# Fitting a nanobody to a greasy, acid-edged surface of putative VP5

This site on putative VP5 mixes two kinds of chemistry. Methionines, phenylalanines and valines offer a surface that gains from being buried, while nearby aspartates and serines need polar partners if they are to give up their water. The binder facing it is a nanobody of 126 residues, numbered sequentially along the chain rather than by an antibody convention. All structures and effects on binding here are computer predictions, not measurements.

Target sequence: MKYGIYAIFDAVSGVFTAPTIDLADSAAARNFRKMCADAGSMVNFAPADFAIYRIGDFDVETGAITPLSPVMCVLRGSDVKGDENV

Starting nanobody: QVQLVESGGGLVQPGGSLRLSCAASGFGFIYPMLRYLGWFRQAPGQGLEAVAAIRVRPGRTYYADSVKGRFTISRDNSKNTLYLQMNSLRAEDTAVYYCAAPADSLSGSYGFETYWGQGTLVTVSS

A model of the two together, with the target as the first chain:
């Protein structure tokens, strides 16, 4: 069984946040959408500056961490802001 | 320990101006863990609304559409103070205004957590 390792990319600074493990891409995307909508979250001010990436996998049976190369964009903040304006 | 304290709220007539201040202590605005400083507001019976933000580096600013051209966010690193200059105030600007500092955190979900001030009330009434 593998969990995803996710980090938020800040396109203005050009760096990622500290990573977080989540159950799947869909869970990470849902959490990122919430962050874009939540007042006070890092990404709420300017969602278009941010995207969430899957940067690796964590195997719960072995403890192995496997990096993705290249890292995979899961959801861009610019795409979330359009969805919020339904 | 980071603390944020807002000041400068009060009663003002429509068309008037106020300047809000947010004094930070514990860490300076250029501390590496901070990415943004910003203002949020909450009107009676409403949720929190983002008003304005400034990136610590490179100083890029962001404004809600409802305040563009009327409000200006700025900071003074030597005083560890964030400002919101509010001009051409309208009744709909009435709210409690909060200073917020989202910062990098190893214990925070997805690598950040937010420090909040206690809020300062702005009332725009004729």
């Amino acid at each position: 069984m593998k969990y995803g390792i996710y980090a938020i990319f800040d396109a203005v600074s050009g760096v990622f946040t500290a990573p977080t493990i989540d159950l799947a891409d869909s869970a990470a995307a849902r959490n990122f959408r919430k962050m874009c909508a939540d007042a006070g979250s890092m990404v709420n001010f300017a969602p278009a500056d941010f995207a969430i990436y899957r940067i690796g996998d964590f195997d719960v049976e072995t403890g192995a961490i496997t990096p993705l190369s290249p890292v995979m964009c899961v959801l861009r903040g610019s795409d979330v802001k359009g969805d919020e304006n339904v | 320990q980071v603390q944020l304290v807002e000041s400068g709220g009060g009663l003002v007539q429509p068309g008037g101006s106020l300047r809000l201040s947010c004094a930070a202590s514990g860490f300076g605005f250029i501390y590496p863990m901070l990415r943004y400083l910003g203002w949020f507001r909450q009107a009676p019976g409403q949720g929190l609304e983002a008003v304005a933000a400034i990136r610590v580096r490179p100083g890029r600013t962001y404004y809600a559409d409802s305040v563009k051209g009327r409000f200006t966010i700025s900071r003074d690193n030597s005083k560890n103070t964030l400002y919101l200059q509010m001009n051409s105030l309208r009744a709909e600007d009435t709210a409690v205004y909060y200073c917020a500092a989202p910062a990098d955190s190893l214990s925070g979900s997805y690598g950040f957590e937010t420090y909040w001030g206690q809020g300062t009330l702005v009332t725009v009434s004729s």

## The acidic edge and the helical patch

If the binder is given asparagine in place of Arg35 and tyrosine in place of Arg55, it will likely bind the target worse. In the starting design, these arginines reach from CDR1 and CDR2 to form salt bridges with the target's Asp10. The variant has no reliably modelled position, but removing both charges plausibly leaves that carboxylate poorly compensated. The starting design remains the running best.

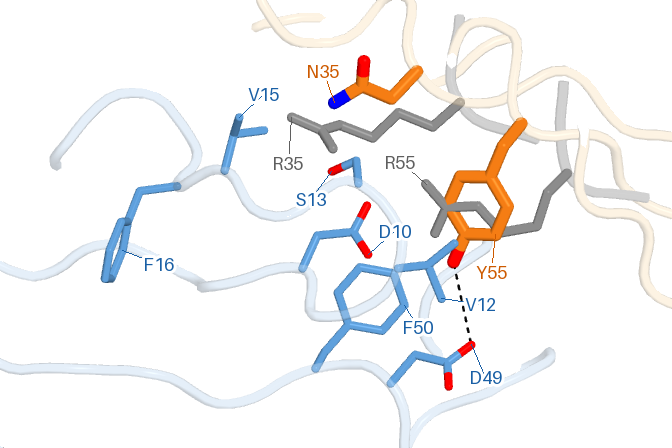
Asparagine replaces Arg35 and tyrosine replaces Arg55 near target Asp10, Val12 and Ser13, with old side chains gray, new ones orange and target residues blue. Here and below, any dashes link polar atoms that lie close in one sampled model; the discussion ignores those that don't recur across predictions.

Here's the takeaway for phenylalanine in place of Tyr36 and lysine in place of Arg57: predicted binding improves. The CDR1 ring still lies against the target's Met42 and Phe50, and shedding a hydroxyl may suit such greasy neighbours. In CDR2, Arg57 only grazes target Val12 and the lysine finds no steady partner, while binder Phe112 gains contact with target Val43. Neither substitution can claim the credit alone, and both carry forward.

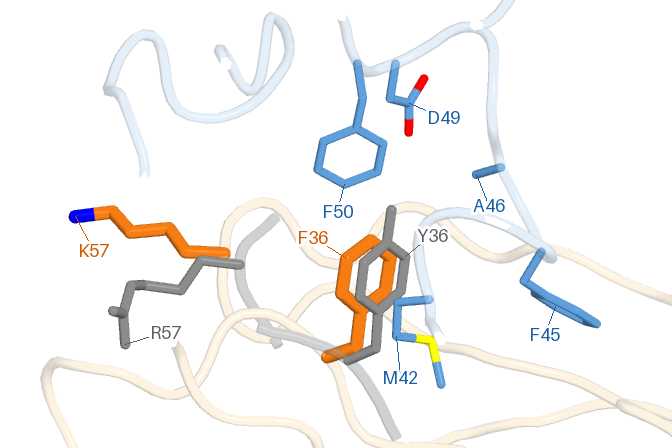
Phenylalanine replaces Tyr36 and lysine replaces Arg57, shown with target Met42, Phe45 and Phe50.

Per the model, tryptophan in place of Tyr62 with methionine in place of Gly111 probably impairs recognition severely. Tyr62, in CDR2, rests on the target's Phe45 and Ala46 and hydrogen-bonds to its Asp49. Gly111, in CDR3, skims target Ile8 and Met35. Either larger side chain could crowd the interface, though there is no dependable structure to check. Both are dropped.

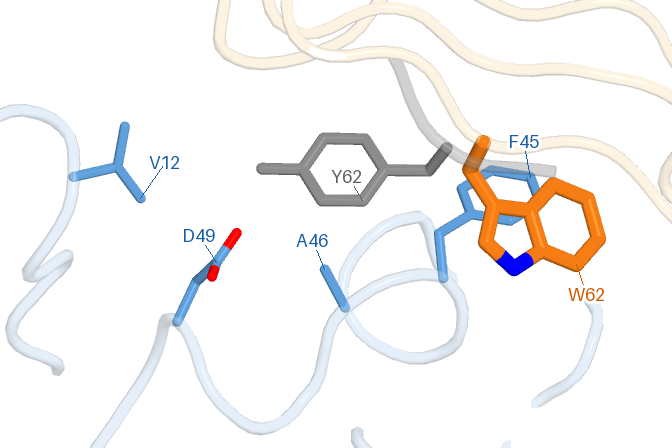
Tryptophan replaces Tyr62 beside target Phe45, Ala46 and Asp49.

## CDR3 and the neighbouring loops

Grafting asparagine in place of Gly108 and glycine in place of Tyr110 onto the running best loosens its predicted grip. Tyr110 touches target residues including Thr20, Met35 and Ile52 and hydrogen-bonds to target Asp22, whereas Gly108 merely brushes Thr20. With the variant's placement uncertain, the cost could lie in the missing ring or in an altered loop shape. The pair is set aside.

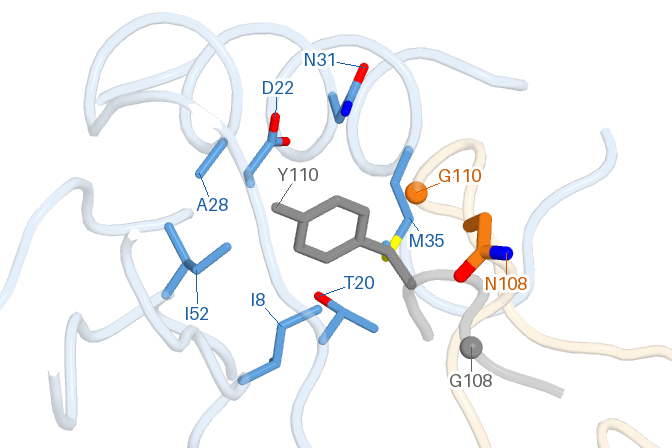
Asparagine replaces Gly108 and glycine replaces Tyr110 near target Thr20, Asp22 and Met35.

Adding glutamine in place of Arg35 and aspartate in place of Gly111 should make binding weaker. Arg35 pairs with the target's Asp10 and hydrogen-bonds to its Ser13, and glutamine cannot supply the charge. The aspartate would also bring a carboxylate toward the target's nonpolar Ile8 and Met35. Both explanations are inferences, since the complex is not modelled convincingly, and neither substitution stays.

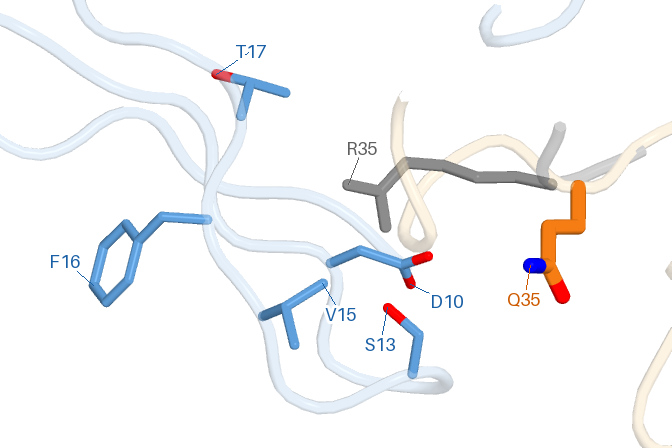
Glutamine replaces Arg35 near target Asp10 and Ser13.

Glutamate in place of Pro102, with proline in place of Asp104, leaves the binder's computed hold tighter than that of the running best. Pro102 simply leans on target Met42; glutamate keeps that contact and adds hydrogen bonds to the target's Ser41 and the backbone of its Met42 and Val43. Pro104 settles against target Thr17, which the aspartate hardly reaches, and may stiffen CDR3. Both carry forward, although binder Tyr62 loses its hydrogen bond to target Asp49.

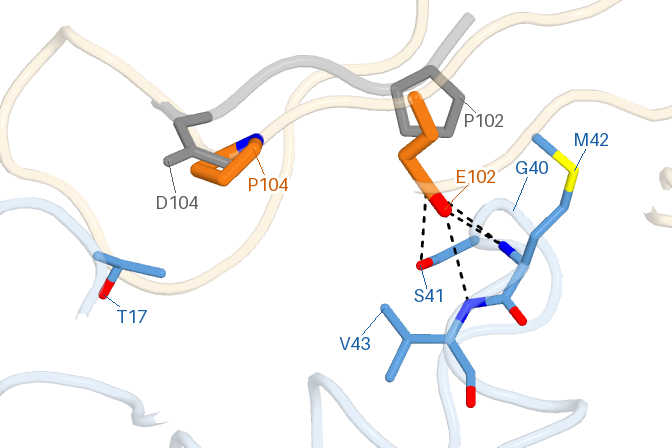
Glutamate replaces Pro102 and proline replaces Asp104 beside target Thr17, Ser41, Met42 and Val43.

If the binder is given phenylalanine in place of Gly38 and isoleucine in place of Tyr62, it will likely bind far worse. Gly38, in CDR1, sits just within reach of target Met42, perhaps with no room for a ring. Isoleucine also removes the flat face that Tyr62 presents to target Phe45. No trustworthy arrangement emerges to separate these possibilities, and the running best stands.

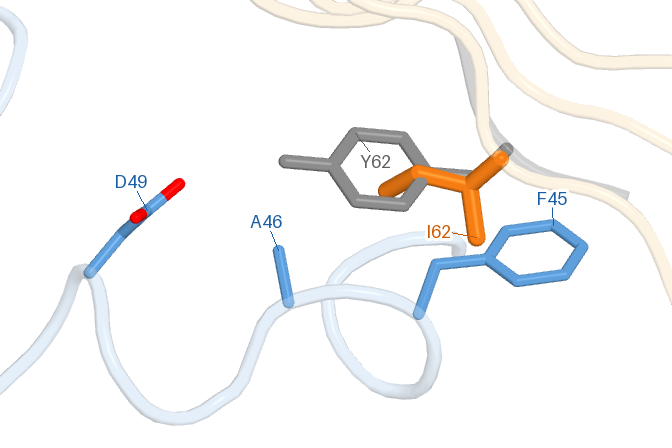
Isoleucine replaces Tyr62 near target Phe45, Ala46 and Asp49, with the variant laid onto the earlier design's pose.

Here's the takeaway for asparagine in place of Pro58 and glycine in place of Tyr110: modelled binding improves. Position 58, in CDR2, only brushes target Val12 with either residue. Gly110 gives up the tyrosine's broad packing and its hydrogen bond to target Asp22, while the binder's Lys57 and Phe112 gain contacts with target Val12 and Thr17, respectively. The local contacts do not explain the gain, but both substitutions are kept. The same glycine fares worse alongside Asn108 in an earlier background, so the outcome appears to depend on what accompanies it.

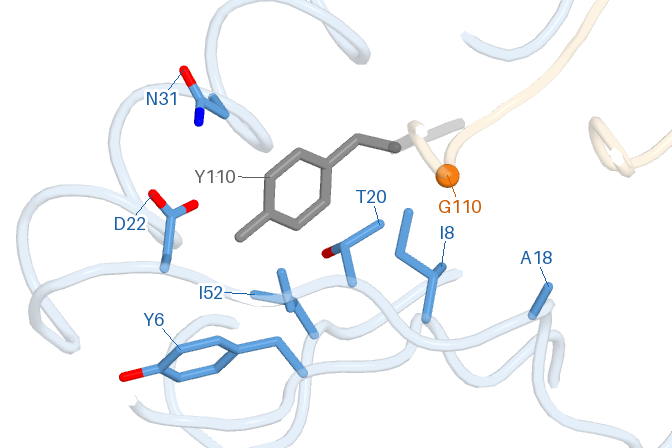
Glycine replaces Tyr110 near target Ala18, Thr20 and Asp22.

## CDR1 and CDR3 across the strands and helices

Per the model, aspartate in place of Arg35 with methionine in place of Phe36 probably impairs recognition greatly. The salt bridge to target Asp10 gives way to two negative charges close together. Methionine still reaches the target's Met42 and Phe50 but trades its Val43 and Ala46 for Phe45, and the binder shifts on the surface. Repulsion is a likely contributor, though losing the ring may matter too. Neither is retained.

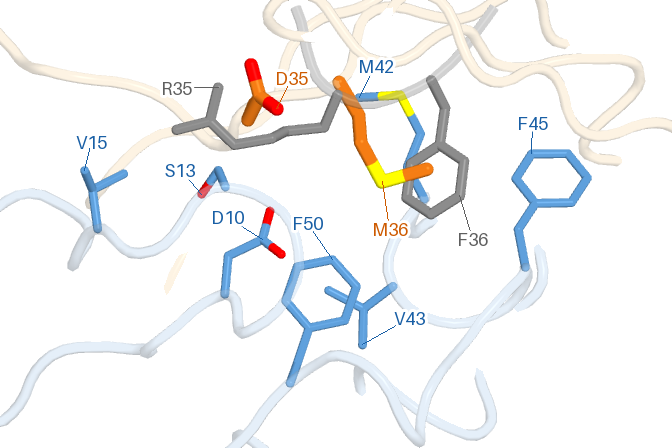
Aspartate replaces Arg35 and methionine replaces Phe36 near target Asp10, Ser13, Met42 and Phe50.

Grafting tyrosine in place of Met33 and asparagine in place of Gly110 onto the running best is expected to loosen its grip. Position 33, in CDR1, has no lasting target contact either way. Asn110 puts a polar amide against the target's Ile8 and Met35, possibly a poor exchange for water, and the binder loses packing against target Ser13, Thr17 and Ser41. This variant goes no further.

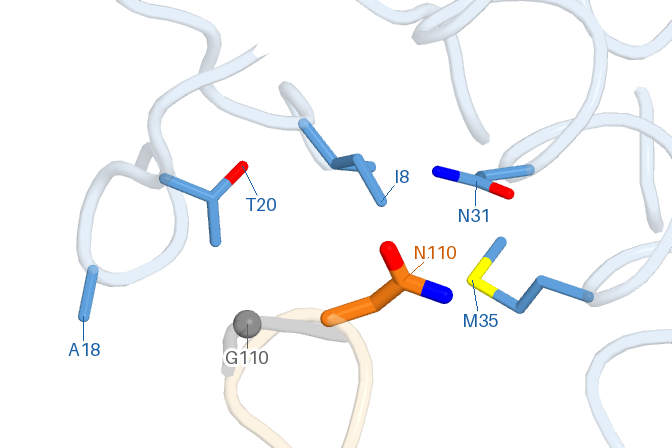
Asparagine replaces Gly110 beside target Ile8 and Met35.

Adding lysine in place of Arg35 and glutamine in place of Glu102 should make predicted binding little different. Lysine preserves the salt bridge to target Asp10 and the hydrogen bond to target Ser13. Glutamine preserves the hydrogen bonds to the target's Ser41 and Met42 backbone. This suggests that either cation serves at position 35 and that position 102 needs no charge. The running best is unchanged.

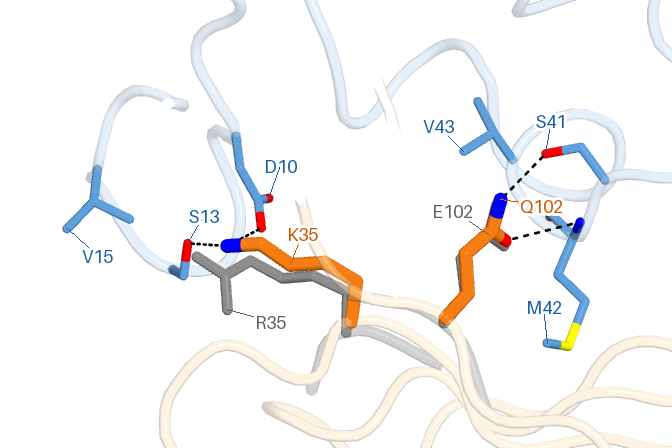
Lysine replaces Arg35 and glutamine replaces Glu102, shown with target Asp10, Ser13, Ser41 and Met42.

Leucine in place of Glu102, with threonine in place of Ser109, leaves the modelled hold tighter than that of the running best. Leucine forfeits the glutamate's hydrogen bonds and only skims the target's Ser41, Met42 and Val43, while position 109 stays at the fringe of target Thr20. The contacts offer no clear reason, although the binder may be spared the cost of partly burying a carboxylate. Both substitutions carry forward.

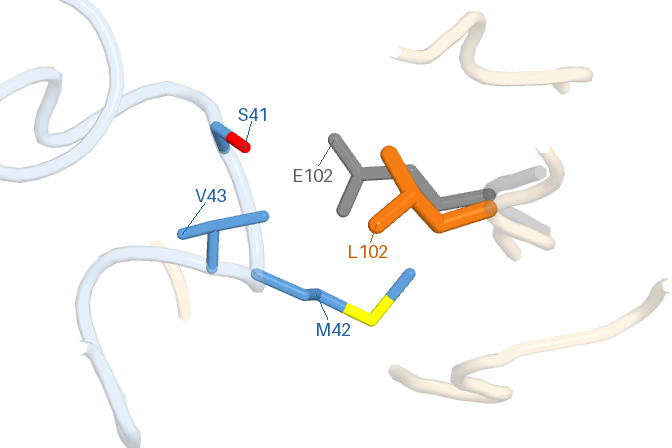
Leucine replaces Glu102 beside target Ser41, Met42 and Val43.

## CDR2 and the aromatic contacts

If the binder is given histidine in place of Tyr62 and tryptophan in place of Gly110, it is predicted to bind about as well. Histidine keeps a ring against target Phe45 but loses target Ala46. Tryptophan spreads across the target's Ile8, Thr20, Asn31, Phe32 and Met35. Either that added packing is worth little or the substitutions offset each other, and neither is adopted.

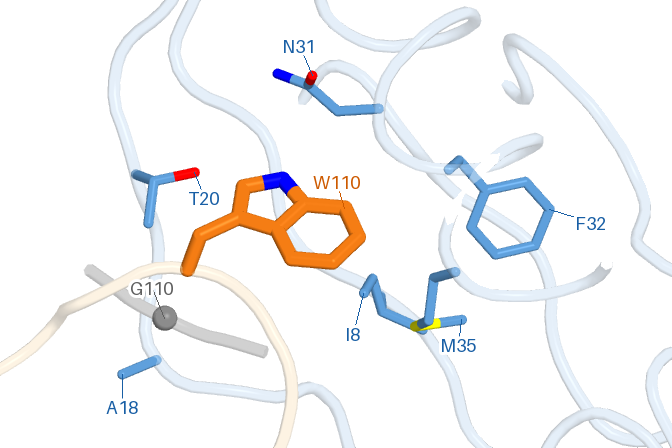
Tryptophan replaces Gly110 among target Ile8, Thr20, Asn31, Phe32 and Met35.

Here's the takeaway for phenylalanine in place of Gly38 and leucine in place of Lys57: computed binding deteriorates sharply. Lys57 lies against target Val12, a contact that leucine could in principle also make. The variant cannot be placed with confidence, but another large loss involving Phe38 points toward crowding near target Met42, without isolating it. Both are discarded.

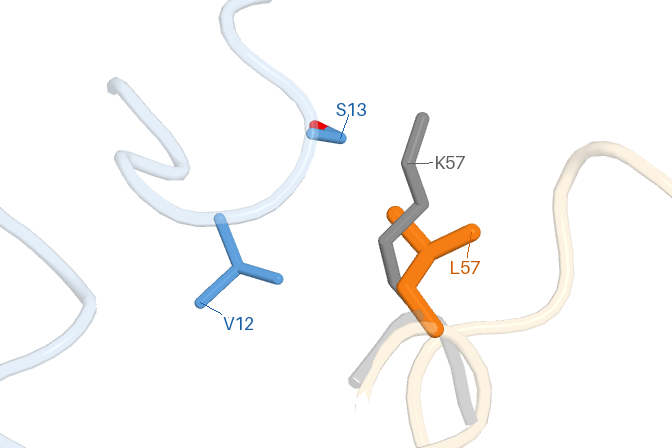
Leucine replaces Lys57 near target Val12 and Ser13.

Per the model, arginine in place of Gly38 with valine in place of Tyr62 probably impairs recognition badly. Arginine would bring bulk and charge close to target Met42, and valine is probably too short to cover target Phe45 and Ala46 as tyrosine does. The modelled complex is too uncertain to confirm either idea, and the running best stays.

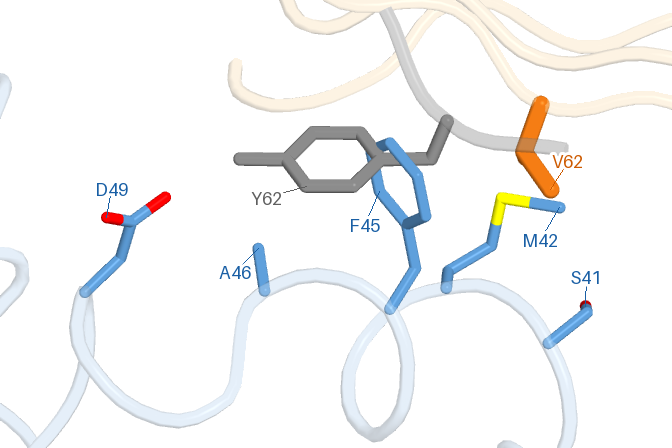
Valine replaces Tyr62, shown with target Met42, Phe45 and Ala46.

Grafting methionine in place of Arg55 and leucine in place of Phe112 onto the running best greatly loosens its predicted grip. Arg55 here forms salt bridges with the target's Asp10 and Asp49, while Phe112, in CDR3, nestles among target Ile8, Thr17, Met35, Val43 and Phe50. Methionine removes the charge and leucine probably underfills the hollow. No reliable structure shows which matters more, and neither is kept.

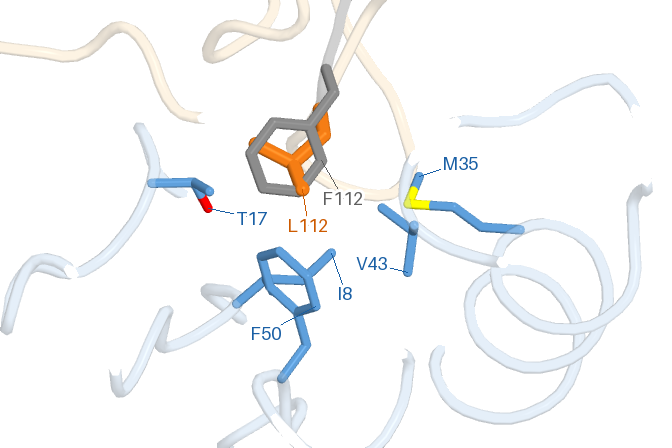
Leucine replaces Phe112 among target Ile8, Thr17, Met35, Val43 and Phe50.

## The interface as a whole

The best design overall is the variant that brings in Leu102 and Thr109, and it also carries Phe36, Lys57, Asn58, Pro104 and Gly110. It is predicted to bind far better than the starting nanobody, with a confidently modelled interface.

Its sequence: QVQLVESGGGLVQPGGSLRLSCAASGFGFIYPMLRFLGWFRQAPGQGLEAVAAIRVKNGRTYYADSVKGRFTISRDNSKNTLYLQMNSLRAEDTAVYYCAALAPSLSGTGGFETYWGQGTLVTVSS

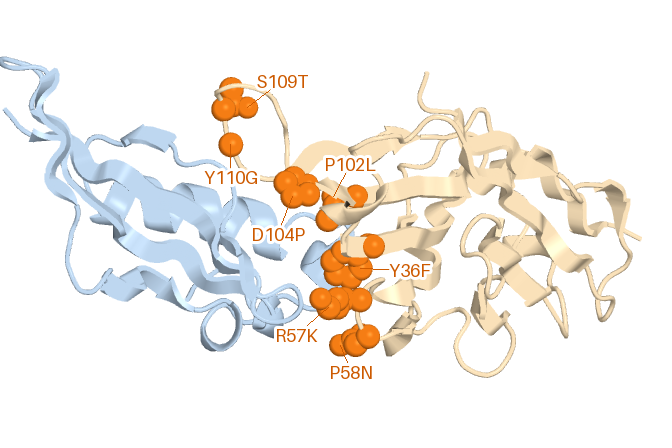
The whole final complex, with the target pale blue, the binder pale orange and side chains that differ from the start as orange spheres.

The predictions favor positive charge facing the target's aspartates. That means arginine, or apparently lysine, at binder position 35 for target Asp10 and Ser13, and arginine at 55 for target Asp10 and Asp49. On the greasy surface they favor rings: binder Phe36 against target Met42 and Phe50, binder Phe112 among target Ile8, Met35 and Val43, and tyrosine or perhaps histidine at binder position 62 against target Phe45. The binder's Phe40, Ala50 and Ala53 extend this packing, though no variant tests them.

Binder positions 102 and 110 appear more permissive, and extra hydrogen bonds or packing there do not reliably improve predicted binding. Because substitutions always come in pairs, each preference remains an inference. With that caution, the predictions argue against a neutral or acidic residue at 35, an uncharged one at 55, larger residues at Gly38 or Gly111, tryptophan or a branched aliphatic side chain at 62, and giving up the ring at 112.